Researcher: The target is a sequence from the retrovirus-related Pol polyprotein of transposon TNT 1-94, from Amygdaloideae. Its site is mostly helical, with both nonpolar and charged side chains, and faces two helices of a 63-residue minibinder.

Target: MASSFLKIRSLLGLLTIRLADDNFLKWSYHIESVLQGYELFGHFDDSSIPCCPVYRIQSVLSELTTAYKEWIRTDKALLSLLIASLFDEALEYVIGCKTARDAWINLSDRYASVSRGRINHLKTELQIAQKGGDSIERFLLHLKHLRDQLNAAGIKISDDDFIINALNGLPPEYDIIKTVLIARDTPLSL

Starting binder: DLMMQKMKELFEEYRDDILGNPDIWIKFLILLDRFIDIHAAGGNPQAVYDEMAAYAREKRAQQ

Here is the predicted structure of the unmutated complex.
């Protein structure tokens, strides 16, 4: 009992990401990865619930099993851990939650769609960005900034995809180089 | 015109070295922008070409 609580409290130092509108994917991956490593994520997906939460005693009384009491204490500690990973705005979505799973589902329902919208916006901006009248240095810094924001949201843009987006945003003066760099990666006749 | 063909040949020969990481091809694009500006203004971009060629040889030798 006490060692489980102490283990969970020590996990607070590992959970450095706080849930915001633009980082649900990164936050949820981080939470799941940490808890899977300690075999605690079963509280969030119901896979670890003891099968026998009560028993009858002398046909009149039912009592919680020792395993179920310990599971409940662990679940409440995990709920507290999850709440500690939230900024104040997110707290409204976990008010009244009795289990770590309830809070997890509520946060996922609220924040997954918001984060998807931001990520899709950033991906679109990266795809349509053009140098136009800017210097090459300003254009490339803009693309790096978009890539950095996607990385912060948990989306890795490969070096190859970054290069392709940069080349596609270059004006016609660069066509000789775009042809060399892009066309050699895509065989036309094969 | 002749200088643009030389530039194309440089990128063709060192394509894999240039695409090796973003820092390398970023520097090539910055130098290419300078090359294009000089060439479009009617100047001689040979000095920029020579710098790009030296950088390409340097990066290949570091592999």

Modeller: The structures are computed rather than measured, so read every effect on binding as a prediction. Each candidate is compared with the parent, the best design so far.

Researcher: What does P22L do in the binder's second helix?

Modeller: It is predicted to bind far better and becomes the parent. Proline meets only the target's D159, whereas leucine also reaches F162 and I163, probably covering more nonpolar surface. Binder L29 gains contacts with target L170 and Y174, although binder I26 eases away from target L140.

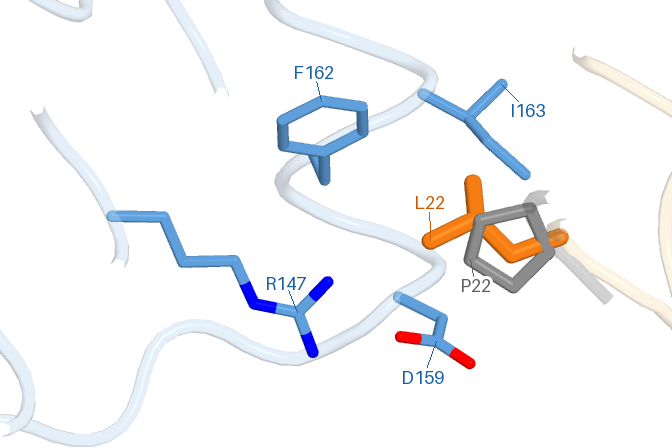
P22L is shown with the old side chain gray, the new one orange, and target R147, D159, F162 and I163 blue. These views use one predicted model apiece and draw its polar contacts as dashes; the description keeps to bonds found in a majority of the models.

Researcher: And L32M, further along that helix?

Modeller: Predicted binding hardly changes, so leucine stays. Both side chains rest against target Y174 and I177, which suggests that either supplies enough nonpolar bulk. A salt bridge appears between binder D33 and target K131 without evident benefit.

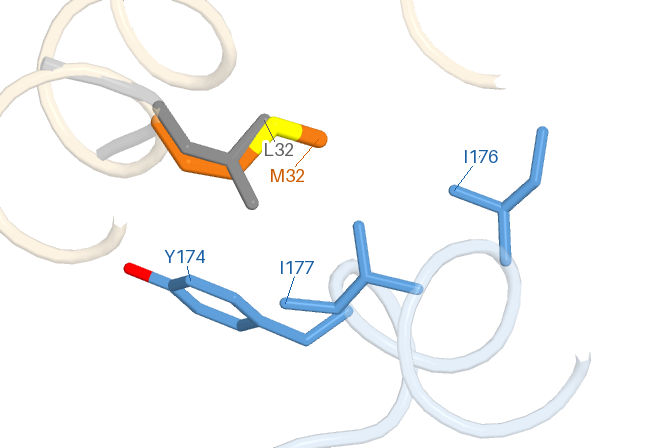
L32M is shown beside target Y174, I176 and I177.

Researcher: How does W25N fare?

Modeller: It underperforms badly in silico and is dropped. Tryptophan spans target L140, I163, A166 and L167, but asparagine retains only I163. A small polar amide probably leaves this hydrophobic patch poorly covered. Binder L29 also loses target L170 and Y174.

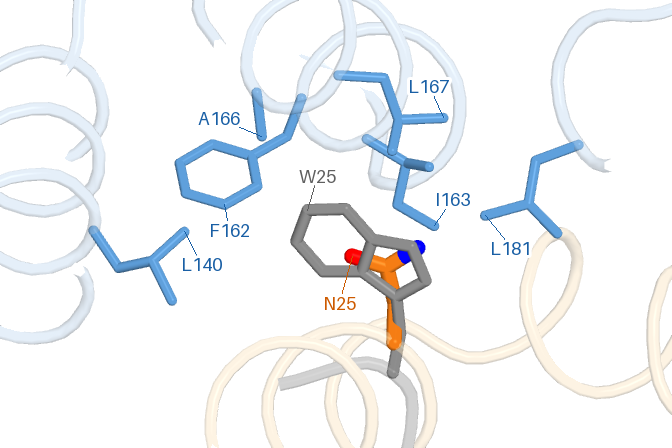
W25N appears with target L140, I163, A166 and L167.

Researcher: What about L22A?

Modeller: This mutation is predicted to destabilize the complex greatly, so leucine remains. Alanine makes no lasting contact where leucine touches target D159, F162 and I163, presumably because a methyl group is too short. Binder W25 also loses target A166, and binder L29 loses target L170 and Y174.

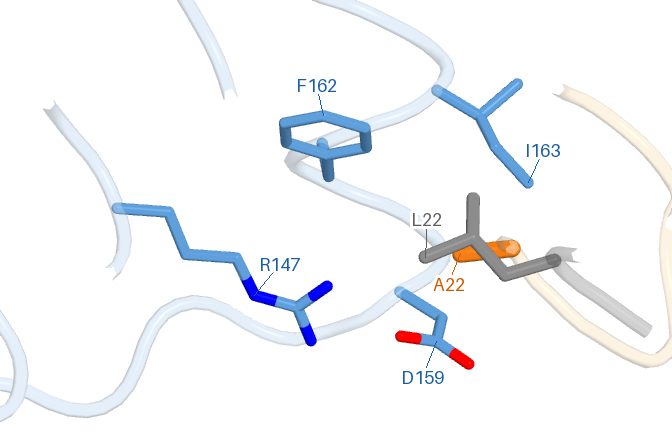
L22A is drawn with target D159, F162 and I163.

Researcher: In the first helix, what happens with F11E?

Modeller: The candidate is predicted to bind worse and is set aside. Phenylalanine lies against target I177 and L181, nonpolar partners that likely suit a ring better than a carboxylate. Glutamate touches target V180 instead, and the binder shifts. Its K8, E12 and R15 lose contacts, while its D23 gains a salt bridge to target K144.

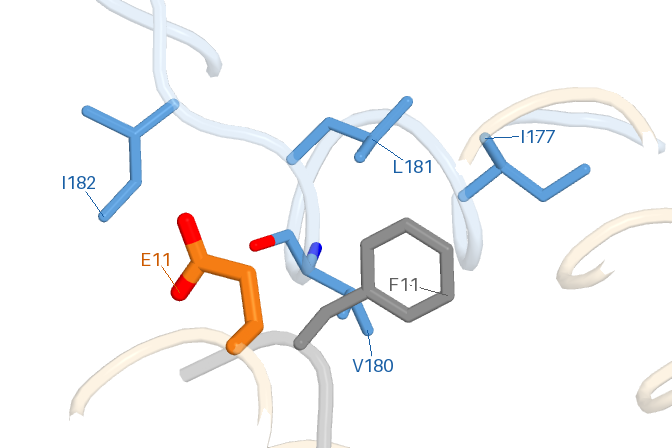
F11E is shown near target I177, V180 and L181.

Researcher: Back in the second helix, what does I26Y do?

Modeller: It performs about like the parent in silico and is not kept. Tyrosine settles against target L140, which isoleucine only grazes, but binder L29 loses target I136 and L170. The gains and losses may cancel.

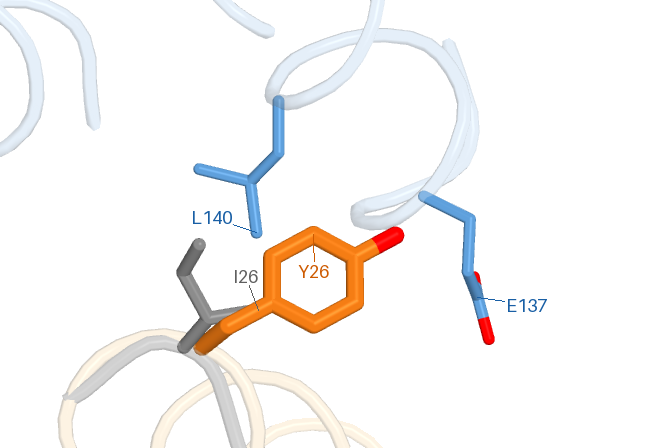
I26Y appears beside target E137 and L140.

Researcher: How do R15D, L22S and D33Q do together?

Modeller: They underperform in silico, and the parent stands. Aspartate at binder position 15 gives up arginine's hydrogen bonds to the backbone of target V180 and L181. Serine at 22 forms hydrogen bonds with target R147 and D159 but loses I163, while glutamine at 33 keeps the bond to target Y174. The binder also shifts, and no single mutation can be blamed.

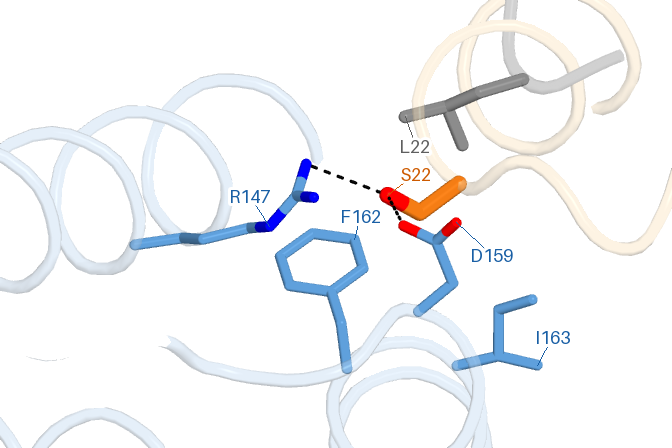
L22S is drawn with target R147, D159, F162 and I163.

Researcher: What about D33S alone?

Modeller: It is predicted to stabilize the complex and is carried forward. Like aspartate, serine touches target I136 and hydrogen-bonds to Y174, so those contacts don't explain the gain. One possibility is that a neutral hydroxyl costs less to withdraw from water than a charged carboxylate.

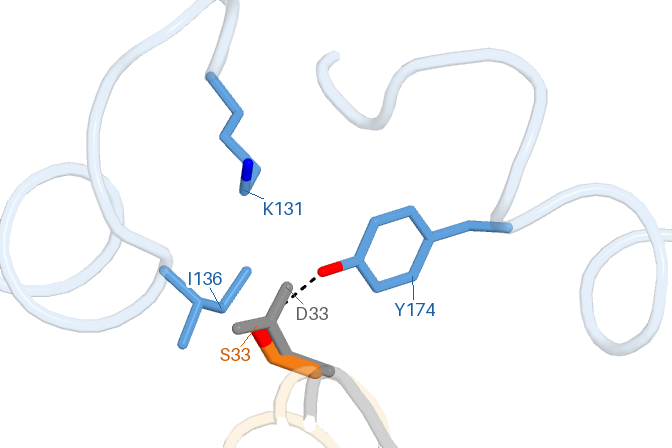
D33S is shown with target K131, I136 and Y174.

Researcher: What comes of combining K8I, W25F and L29M?

Modeller: This candidate outperforms the parent in silico and replaces it. In the first helix, position 8 trades target V180 for I176. In the second, phenylalanine keeps target I163, A166 and L167 while giving up I177 and L181, and methionine keeps target I136 but loses L140 and Y174. Binder I18 picks up target L181. The nonpolar surfaces may fit more comfortably, but the credit belongs to the set.

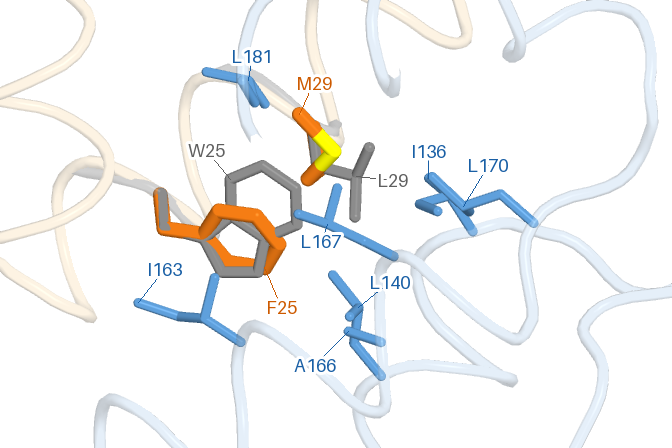
W25F and L29M appear among target I136, L140, I163, A166 and L167.

Researcher: And S33T?

Modeller: The complex is predicted to be about as stable, so serine stays. Threonine preserves the contact with target I136 and the hydrogen bond to Y174. Its hydroxyl seems to do the same job, with room for the extra methyl group.

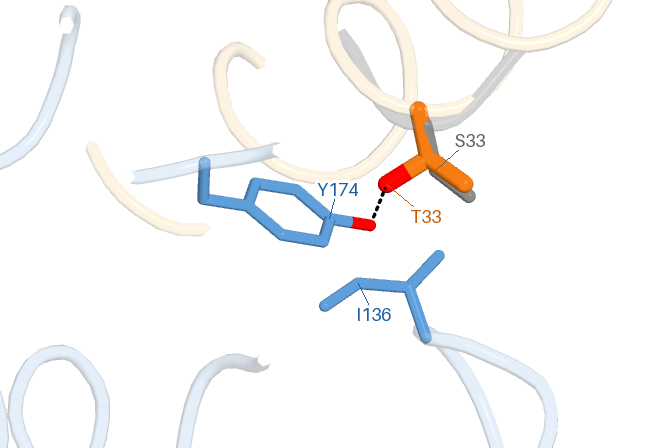
S33T is drawn beside target I136 and Y174.

Researcher: What do I8K, I26T and K27Q do as a group?

Modeller: They leave predicted binding about level and are not adopted. Lysine at 8 keeps target I176 and adds V180, threonine at 26 loosens the contact with target L140, and neither residue at 27 steadily touches the target. This hints that neither isoleucine is essential, though opposing effects could be hidden.

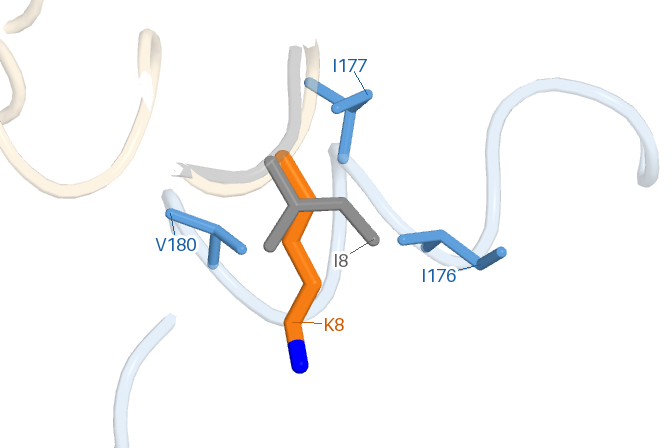
I8K is shown with target I176, I177 and V180.

Researcher: How about I24V?

Modeller: It ties with the parent in silico, and isoleucine remains. Neither side chain has a lasting target contact from this spot on the second helix, which is probably why removing a carbon matters little.

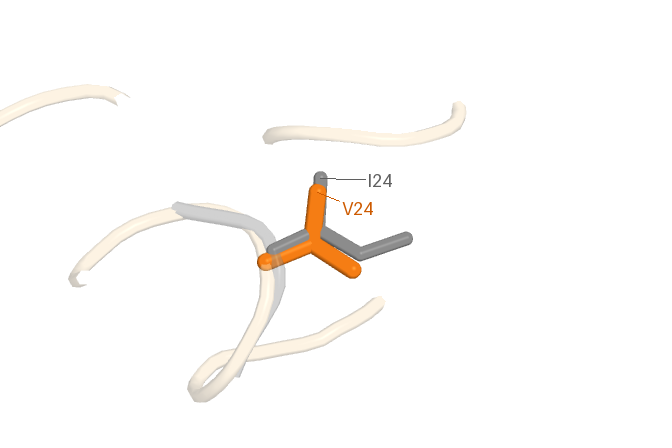
I24V is shown with no target residue close enough to draw.

Researcher: What does L22Y do?

Modeller: It is predicted to bind about equally well, so leucine is retained. Tyrosine holds target D159 and F162 but loses I163. Taken with proline and alanine, this suggests that having enough bulk to cover target F162 matters more than the exact shape.

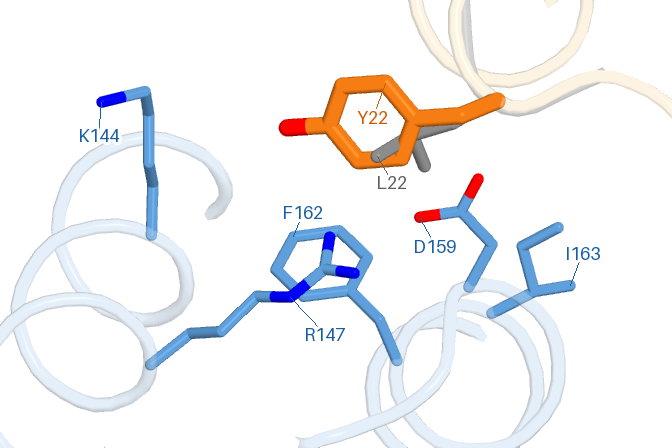
L22Y appears near target R147, D159, F162 and I163.

Researcher: And L19W, in the first helix?

Modeller: Computed stability is essentially unchanged, and the parent stays. Leucine touches only target L181. Tryptophan adds target D160, I163 and I164, plus a hydrogen bond to the L181 backbone, but binder R15 loses its own bond to that backbone. That exchange may offset the wider coverage.

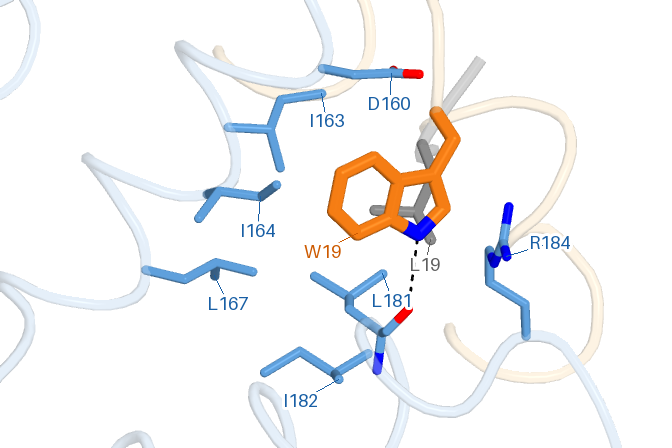
L19W is drawn with target D160, I163, I164 and L181.

Researcher: What happens with F25Y?

Modeller: It is predicted to destabilize the complex, so phenylalanine stays. Both rings meet target I163, A166 and L167, so lost partners don't account for it. The added hydroxyl may be costly to bury among side chains that cannot hydrogen-bond with it.

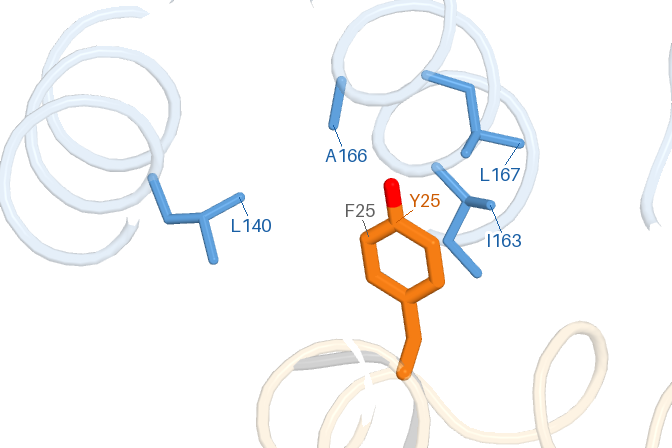
F25Y is shown among target L140, I163, A166 and L167.

Researcher: How does I30M compare?

Modeller: It roughly matches the parent in silico and is not taken up. Methionine keeps isoleucine's contact with target E137 and extends to I136. The cost of ordering a more flexible chain may absorb any benefit.

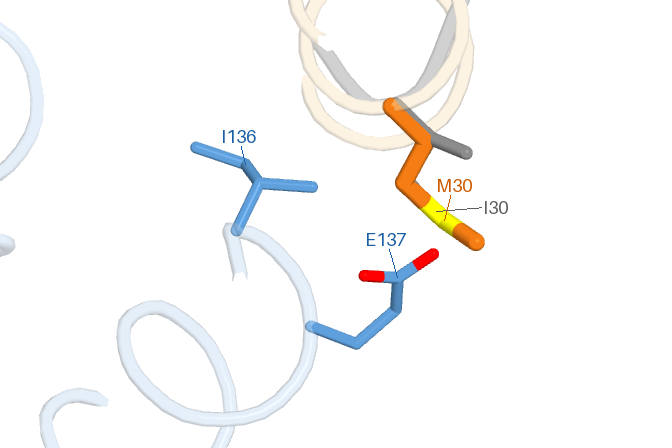
I30M appears beside target I136 and E137.

Researcher: What about F11D, S33L and I36F together?

Modeller: The candidate is predicted to bind far worse and is discarded. Aspartate at 11 leaves target I177 and L181 for a salt bridge with R184. Leucine at 33 touches more nonpolar residues but cannot hydrogen-bond to target Y174, and phenylalanine at 36 keeps target Y174 but loses E173. The binder shifts, shedding first-helix contacts. F11E makes the new charge a plausible contributor, but the three effects cannot be separated.

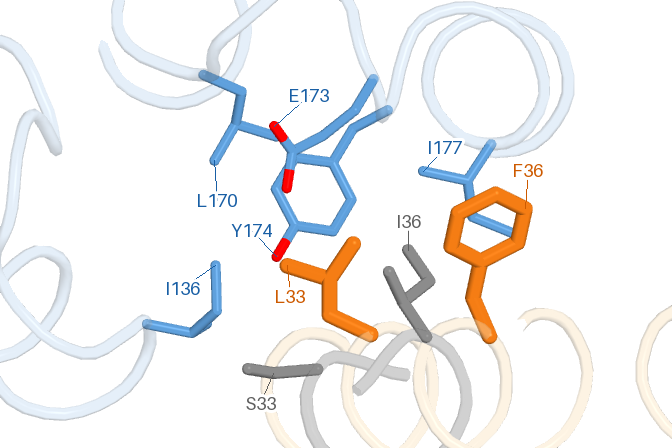
S33L and I36F are drawn with target I136, L170, E173, Y174 and I177.

Researcher: Which design is best overall?

Modeller: The one carrying K8I, P22L, W25F, L29M and D33S. It is predicted to bind far better than the start, and its interface is modelled with confidence.

Its sequence: DLMMQKMIELFEEYRDDILGNLDIFIKFMILLSRFIDIHAAGGNPQAVYDEMAAYAREKRAQQ

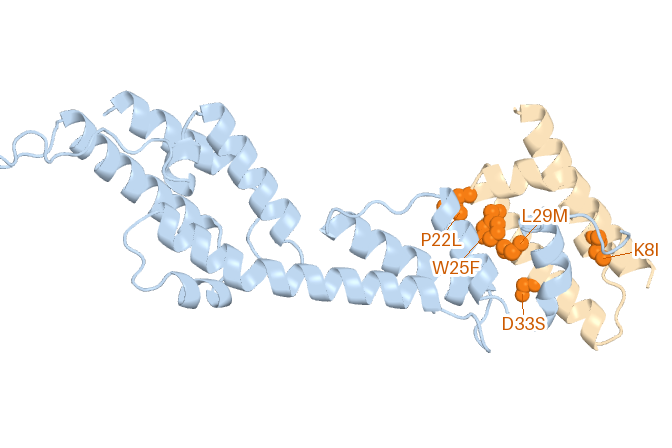
The whole final complex shows the target in pale blue and the binder in pale orange, with side chains that differ from the start as orange spheres.

Researcher: What does this target want from a binder?

Modeller: The predictions favor nonpolar coverage with a few well-placed hydrogen bonds. On the binder's second helix, that means leucine or tyrosine at 22 against target D159 and F162, and a hydrophobic ring such as phenylalanine at 25 over target I163, A166 and L167. At 33, they favor serine or threonine bonded to target Y174, with binder L32 and I36 lying against the same target residue.

On the first helix, they favor keeping F11 against target I177 and L181. Binder R15 bonds to the target backbone nearby, though its contribution is never isolated. Binder positions 19, 24, 26, 30 and 32 tolerate the substitutions tried, and extra contacts there bring no clear gain.

The predictions argue against proline or alanine at 22, asparagine or tyrosine at 25, and a negative charge at 11 or 33.